The binder covers a patch of bacterial integration host factor subunit alpha where two short strands and the loop between them lie beside a helix near the C-terminus. The surface is mostly small or nonpolar residues, edged by hydroxyl and charged side chains. The binder is a 125-residue nanobody (VHH). All structures and outcomes here are model predictions, not experimental results.

Target sequence: MTKVELIASVAAEAGMSKKDAEKAVNAALAAITEELKNGGKVSLVGFGTFEVRERPERQGRNPQTKEPMTIAASKLPAFKAGKALKDAVQ

Starting binder: QVQLVESGGGSVQAGGSLRLSCAASGTTLIFMPVGWFRQAPGKEREGVAALVALVGKTYYADSVKGRFTVSLDNAKNTVYLQMNSLKPEDTALYYCAATGHDIEDFLDPKEYDYWGQGTQVTVSA

In silico complex, binder last:
């Protein structure tokens, strides 16, 4: 399912135009993005949580030179599925 | 302010059927885990059935599987418990409950924040 198909599905299910559904879907994605950028979470009870996971600084090896190097800390946006959603896909 | 009101309890002979209703105000049940619980005299409150309507997932205690069905009418903001093939051991005070937080065990009464006052179900032999 593509974004265009999702928007069409939302429009049909919610009884609205595709134009309005597109605005709503884009606004939802933007709101989630902004919350994650601010280090927050988006909790959708009964579904799951969008969050940022942190990867600490670690030691590795340069693949070109084979010399030890420090791999910088990073952040990973993630989705943690809720129990009911995990159960529903089984 | 969240309020849950159960109705539809009563007395029935073994093998009969009842449908319980839980009408909500101050919240929208499609966005919440909702559960049915029961307490017989001298026993602990136990989970009977639960629904997470958003993802279409239901849970049942083993003792009621195949006999009870939980459902939601979103237009009426009401959850139902259809109880078929009733047994004397189903006699209890039945409660509707809901919560606004994530939970791991949908049949654990300690996970739920909002409770109705209960409706009595009595099944005679």
């Amino acid at each position: 399912m593509t974004k265009v198909e999702l928007i069409a599905s939302v429009a049909a299910e919610a009884g609205m135009s595709k134009k309005d559904a597109e605005k709503a879907v884009n606004a939802a994605l933007a709101a989630i993005t902004e919350e994650l950028k601010n280090g927050g979470k988006v909790s959708l009870v009964g579904f799951g949580t969008f969050e940022v996971r942190e990867r600490p600084e670690r030691q590795g090896r340069n693949p070109q030179t084979k010399e030890p190097m420090t791999i910088a800390a990073s952040k990973l946006p993630a989705f943690k599925a809720g129990k009911a959603l995990k159960d529903a896909v089984q | 302010q969240v309020q849950l009101v159960e109705s539809g309890g009563g007395s029935v002979q073994a093998g009969g059927s009842l449908r319980l209703s839980c009408a909500a105000s101050g919240t929208t049940l499609i966005f919440m885990p909702v559960g049915w619980f029961r307490q017989a005299p001298g026993k602990e409150r136990e989970g009977v059935a639960a629904l997470v309507a958003l993802v279409g997932k239901t849970y049942y205690a083993d003792s009621v599987k195949g006999r009870f069905t939980v459902s939601l009418d979103n237009a009426k903001n009401t959850v139902y418990l259809q109880m078929n093939s009733l047994k004397p051991e189903d006699t209890a005070l039945y409660y509707c409950a809901a919560t606004g937080h994530d939970i791991e065990d949908f049949l654990d009464p300690k996970e739920y924040d909002y409770w109705g006052q209960g409706t009595q179900v009595t099944v005679s032999a």

Numbering is sequential along each chain and follows no antibody scheme. Residues S43 to T49 (strands and loop) and G82 to A88 (in and beside the helix) belong to the target; all others named belong to the binder.

At the start, P33 in CDR1 rests on the target's V45. In CDR2, V52 sits against G46 and A84, and V55 against F47, A84 and L85. K57 and Y59 both meet D87, Y59 with a hydrogen bond. In CDR3, F106 lies on K83 and A84. Each variant is built on, and compared with, the best design so far, called the parent.

## Variant 1

Within the binder, F31W, K57L and D102P sharply decrease predicted affinity. No reliable pose emerges, so the new contacts are unknown. In the parent, F31 in CDR1 grazes V45, K57 lies against D87, and D102 in CDR3 skims S43, V45, G46 and T49. Proline may constrain CDR3 unfavorably, but the three mutations cannot be separated.

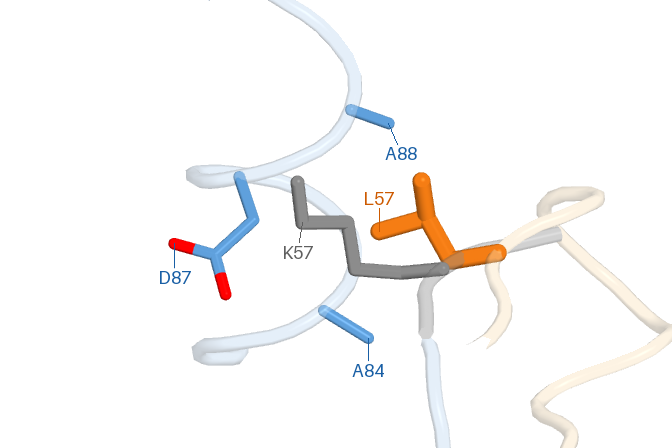
K57L beside target A84, D87 and A88, with the old side chain gray, the new one orange and the target's residues blue. Each close-up shows one of several predicted models, with close polar atoms joined by dashes; the text follows the consensus of the predictions, so the two can differ.

## Variant 2

Set against the parent, the P33T, D102N variant has far inferior predicted binding. The model cannot place it with confidence. Threonine replaces the rigid ring that rests on V45, and asparagine removes the charge near the target's loop; either could matter.

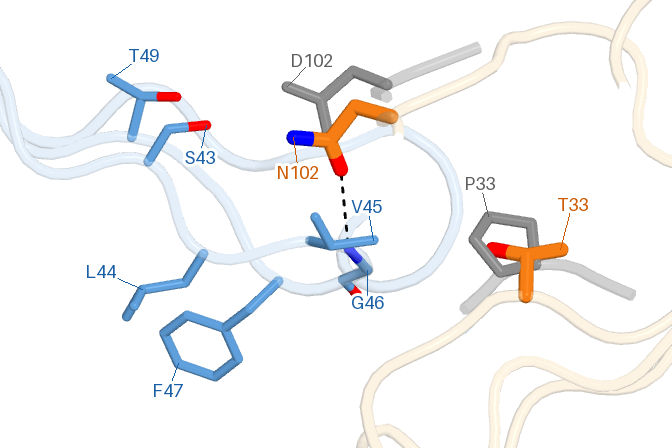
D102N and P33T with the target stretch from S43 to F47, and T49.

## Variant 3

Taken together, F31Y, Y59F and D102S appear to disfavor binding strongly in the model. There is no dependable pose to inspect. F31 and D102 touch the target only lightly in the parent, whereas Y59F deletes the hydroxyl that can hydrogen-bond to D87, making it a plausible contributor.

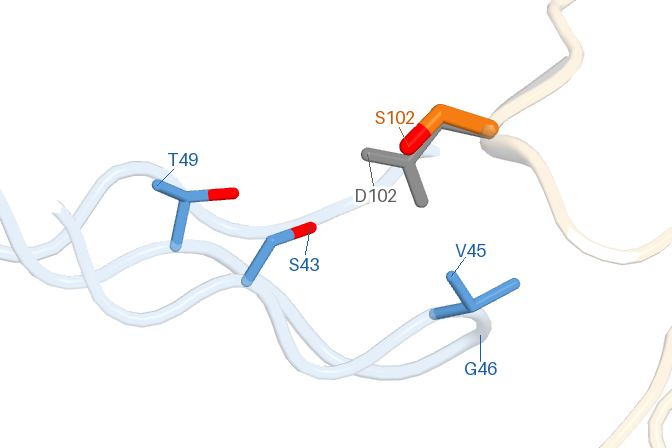
D102S near target S43, V45, G46 and T49, with the variant laid onto the parent's pose.

## Variant 4

For the binder carrying P33A, E104D and F106L, predicted association is disfavored relative to the parent. A33 only brushes V45, and L106 keeps K83 but loses A84. In CDR3, D104 stays at the fringe of K83, as the glutamate does. Smaller side chains seem to thin the packing on both loop and helix.

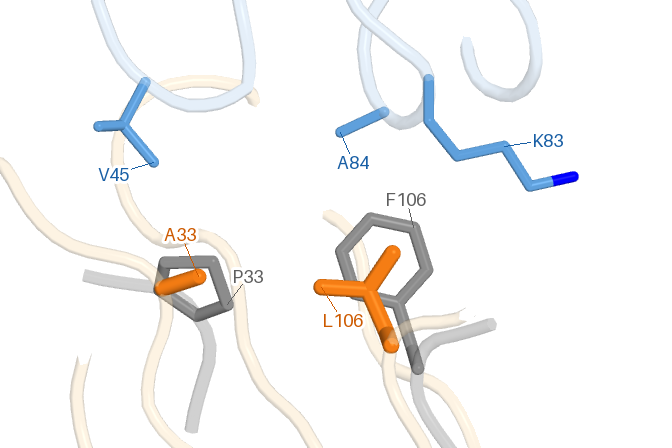
F106L and P33A with target V45, K83 and A84.

## Variant 5

G100N, D102Y and F106L, applied to the parent, yield a much looser predicted binder. No credible pose results. All three lie in CDR3: two add bulk where the parent lightly touches the loop around V45, and the third removes the ring lying on K83 and A84. Their shares of the loss are unknown.

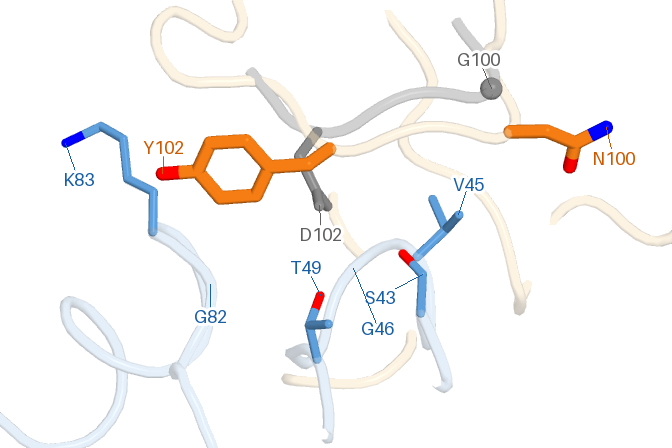
D102Y and G100N with target S43, V45, G46, T49, G82 and K83.

## Variant 6

The V55I, D102S and E104D mutations lower computed affinity. I55 meets F47, A84 and L85 just as valine does, and D104 remains marginal to K83. The shorter S102 keeps only a light touch on V45, losing S43, G46 and T49. That retreat may contribute, though the lost contacts are faint.

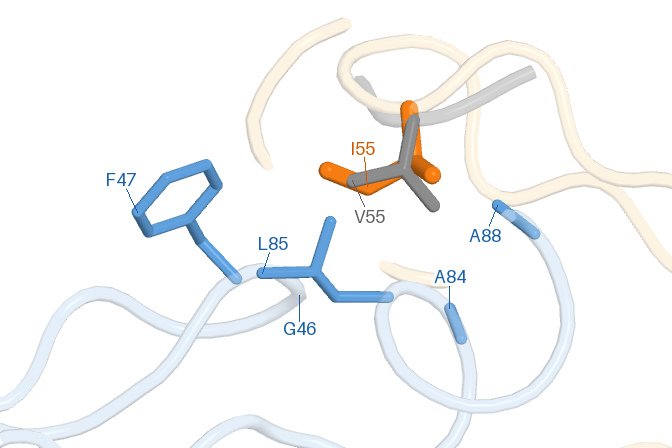
V55I among target G46, F47, A84, L85 and A88.

## Variant 7

Compared with the parent, the F31L, K57V, T99V variant shows superior predicted binding. V57 trades the lysine's contact with D87 for packing on A88, whose methyl group suits a compact nonpolar partner. L31 still only grazes V45, and CDR3 position 99 has no lasting target contact before or after. The unmutated D102 now settles against V45 and hydrogen-bonds to the G46 backbone. The gain cannot be assigned to one mutation, and all three carry forward in the new parent.

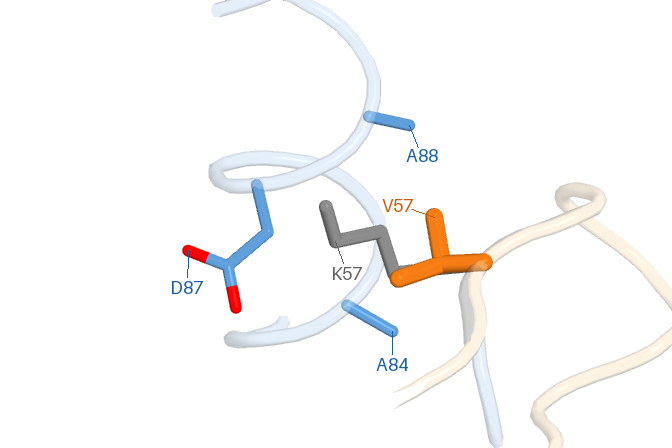
K57V beside target A84, D87 and A88.

## Variant 8

As a set, V52M, D102Y and F106Y appear to disfavor modelled binding. M52 retains G46 and A84, while Y106 keeps A84 but loses K83. Y102 lies against G82, giving up the aspartate's V45 packing and its hydrogen bond to G46. A weaker hold on the target's loop is a likely cost.

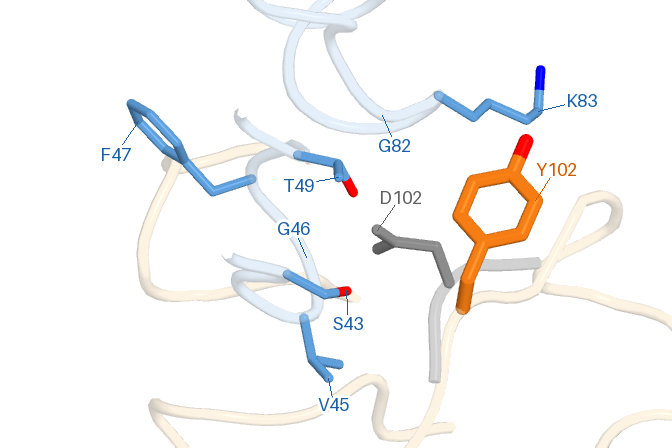
D102Y with target S43, V45, G46, F47, T49, G82 and K83.

## Variant 9

With H101M and D102F, predicted association is strongly disfavored relative to the parent. The model finds no convincing placement. H101 in CDR3 has little contact with V45 to lose, but phenylalanine at 102 has no polar group to replace the aspartate's hydrogen bond to G46, which may be part of the cause.

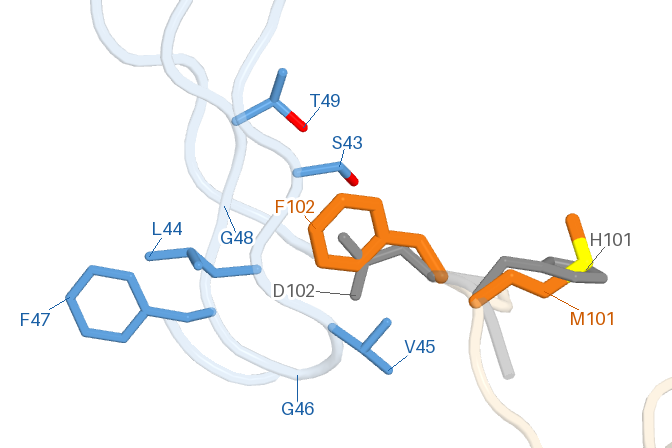
D102F and H101M along target residues S43 to T49.

## Variant 10

Introducing L31F, V52W and V57T gives a far looser binder in the prediction. Its pose is unresolved. Tryptophan may be too large where V52 fits against G46 and A84, and threonine puts a hydroxyl where V57 meets A88. L31F simply restores the starting residue near V45.

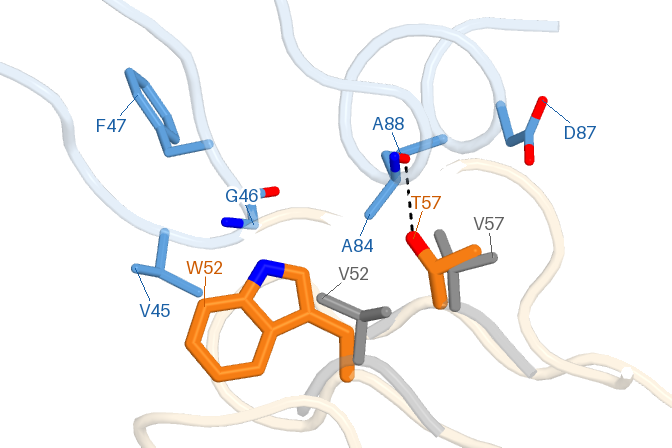
V52W and V57T with target V45, G46, F47, A84, D87 and A88.

## Variant 11

Y59F, D102S and E104D greatly reduce expected affinity. No trustworthy pose remains. The mutations alter the side chains that hydrogen-bond to D87 and G46. Variant 6 keeps a pose with the same D102S and E104D, which casts suspicion on Y59F, although that variant has a different parent and also carries V55I.

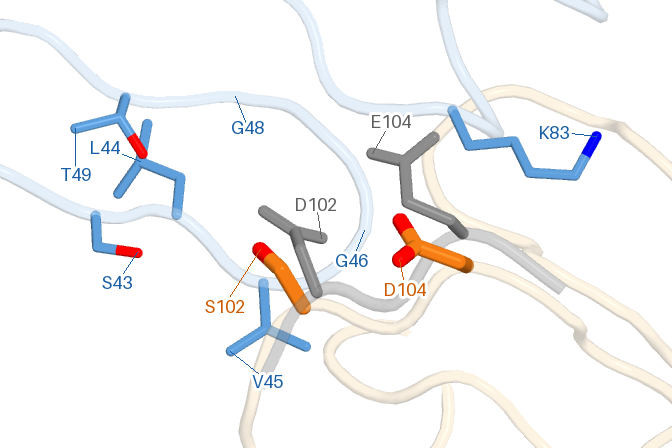
D102S and E104D with target S43 to G46, G48, T49 and K83.

## Variant 12

Against the parent, the G100M, I103W variant is inferior in computed binding. Despite their size, the new CDR3 residues stay peripheral, with M100 only brushing V45 and W103 only brushing K83. Elsewhere, Y59 loses its packing against D87, suggesting that the added bulk shifts the binder slightly.

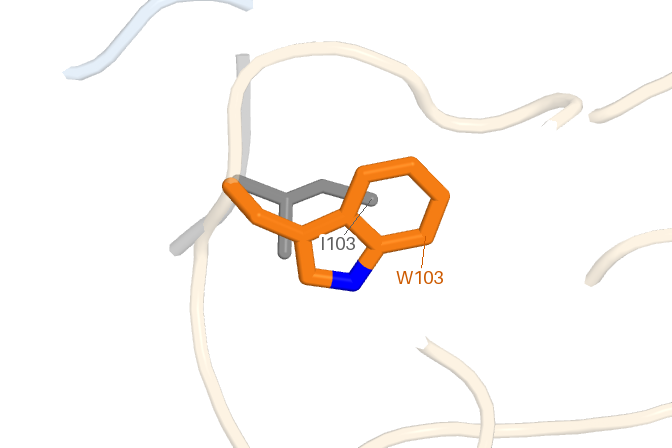
I103W, with no target residue close enough to be drawn.

## Variant 13

Together, H101R and D102H appear to favor binding in the model. H102 exchanges the aspartate's bond to the G46 backbone for hydrogen bonds to S43 and T49, and it lies against V45 and G48. An imidazole can both donate and accept hydrogen bonds, which suits these hydroxyl-bearing strand residues, while its flat ring can approach a glycine closely. In CDR2, L54 and V55 gain packing on F47.

R101, like the histidine it replaces, scarcely reaches V45. The contacts therefore point to H102, though no variant isolates it. Both mutations pass into the new parent.

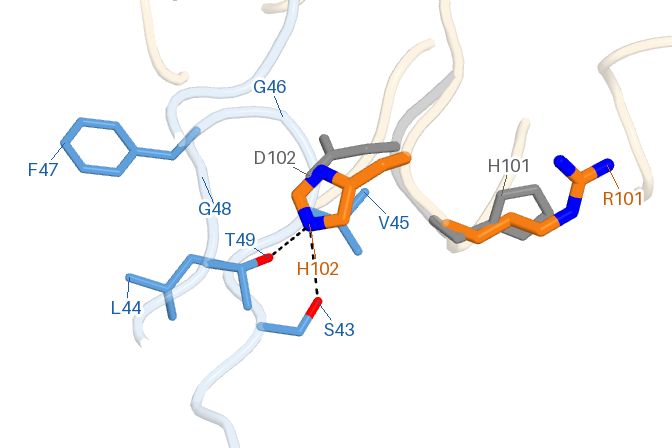
D102H and H101R along target residues S43 to T49.

## Variant 14

For the P33L, R101L variant, modelled association is heavily disfavored relative to the parent. The binder has no well-defined pose. R101 is only marginal to V45, whereas P33 rests on it. Threonine, alanine and leucine at 33 all occur in poorer variants, so proline may help shape CDR1, though it is never changed alone.

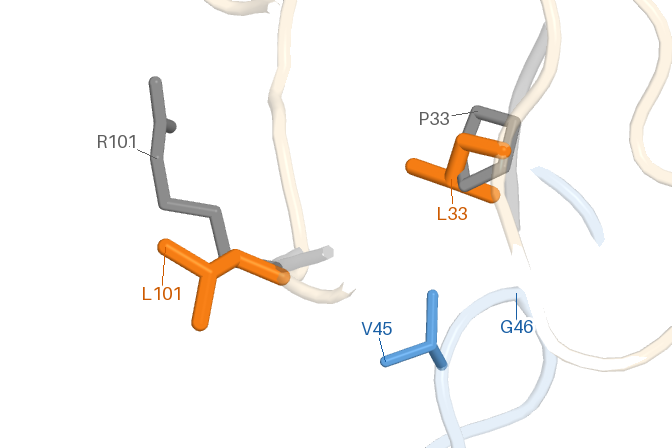
P33L and R101L beside target V45 and G46.

## Variant 15

M32I and I103D, applied to the parent, yield a looser predicted binder. In CDR1, I32 loses the methionine's faint touch on V45. D103 stays at the edge of K83 despite their opposite charges, and Y59 gains packing on K83. These small shifts do not explain the decline.

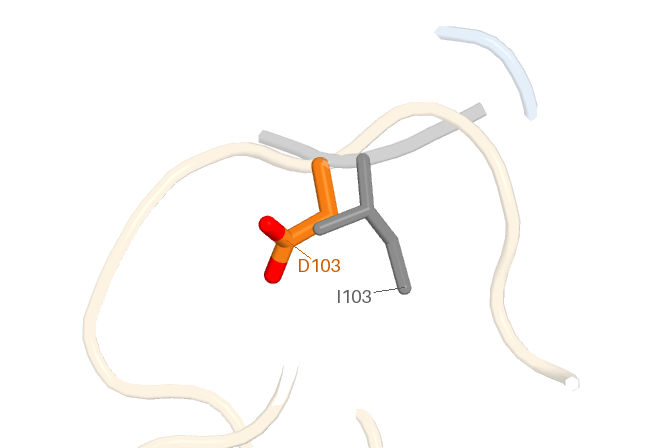
I103D, with no target residue near enough to be shown.

## Variant 16

Within the binder, H102I and I103L steeply decrease predicted affinity. I102 lies against L44 and G48, but loses V45 and cannot make the histidine's hydrogen bonds to S43 and T49. L103 remains peripheral to K83. Added packing of V55 on A88 and V57 on D87 does not compensate, suggesting that nonpolar contact is a poor substitute for those bonds.

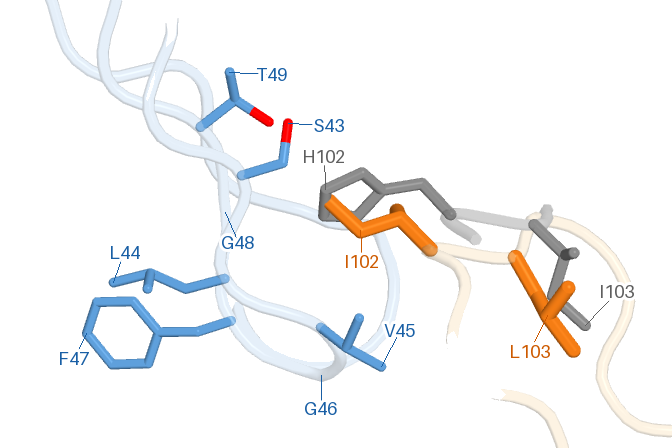
H102I and I103L along target residues S43 to T49.

## Variant 17

Set against the parent, the I30S, L54A, G100N variant is superior in predicted binding. CDR1 position 30 makes no lasting target contact with either side chain. A54 gives up the leucine's packing on F47 and only skims V45 and G46, N100 grazes V45 as the glycine does, and P33 loses its packing on V45. The contacts do not account for the gain. G100N also occurs in the much poorer variant 5, a reminder that a combination's outcome need not reflect each mutation. All three mutations are kept.

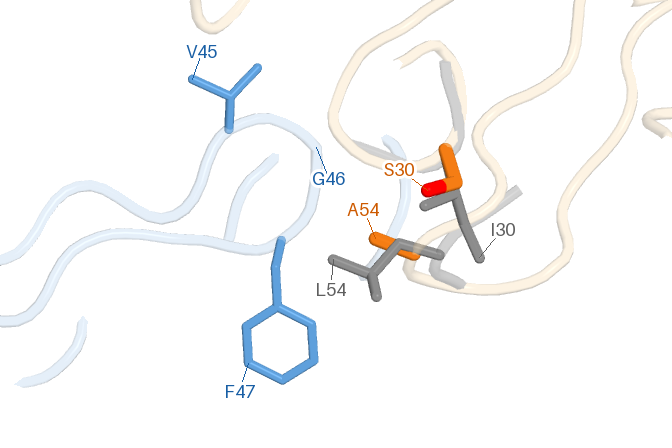
L54A and I30S with target V45, G46 and F47.

## What the target wants

Variant 17 is the best design overall and is predicted to bind far better than the start, with moderate confidence in its modelled interface. It carries I30S, F31L, L54A, K57V, T99V, G100N, H101R and D102H.

Final binder: QVQLVESGGGSVQAGGSLRLSCAASGTTLSLMPVGWFRQAPGKEREGVAALVAAVGVTYYADSVKGRFTVSLDNAKNTVYLQMNSLKPEDTALYYCAAVNRHIEDFLDPKEYDYWGQGTQVTVSA

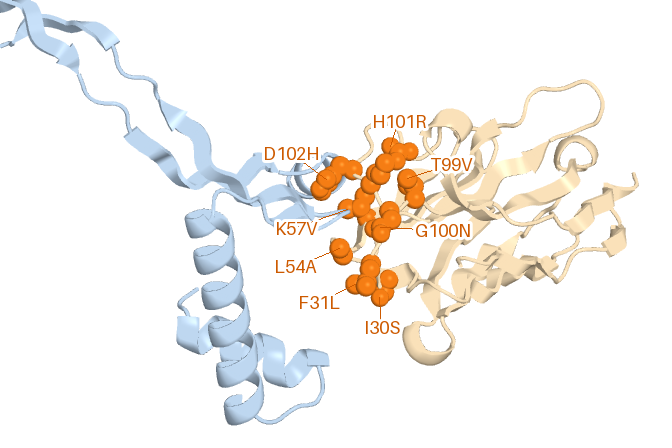
The whole final complex, with the target pale blue, the binder pale orange and the side chains that differ from the start as orange spheres.

The predictions favor an interface carried by CDR2 and CDR3, although every variant combines mutations, so preferences at single positions are inferences. Compact nonpolar side chains suit the target's loop and helix: V52 on G46 and A84, V55 on F47, A84 and L85, and V57 on A88. Aromatic residues complete the helix contact, with F106 on K83 and A84 and Y59 offering its hydroxyl to D87. On the strands, the favored residue is histidine at 102, a flat polar ring that hydrogen-bonds to S43 and T49 while lying on V45 and G48.

The predictions argue against larger side chains at 52, removing the Y59 hydroxyl, replacing F106 or P33, and putting a purely nonpolar residue or a bulky tyrosine at 102. Extra bulk or charge at the peripheral position 103 shows no predicted benefit.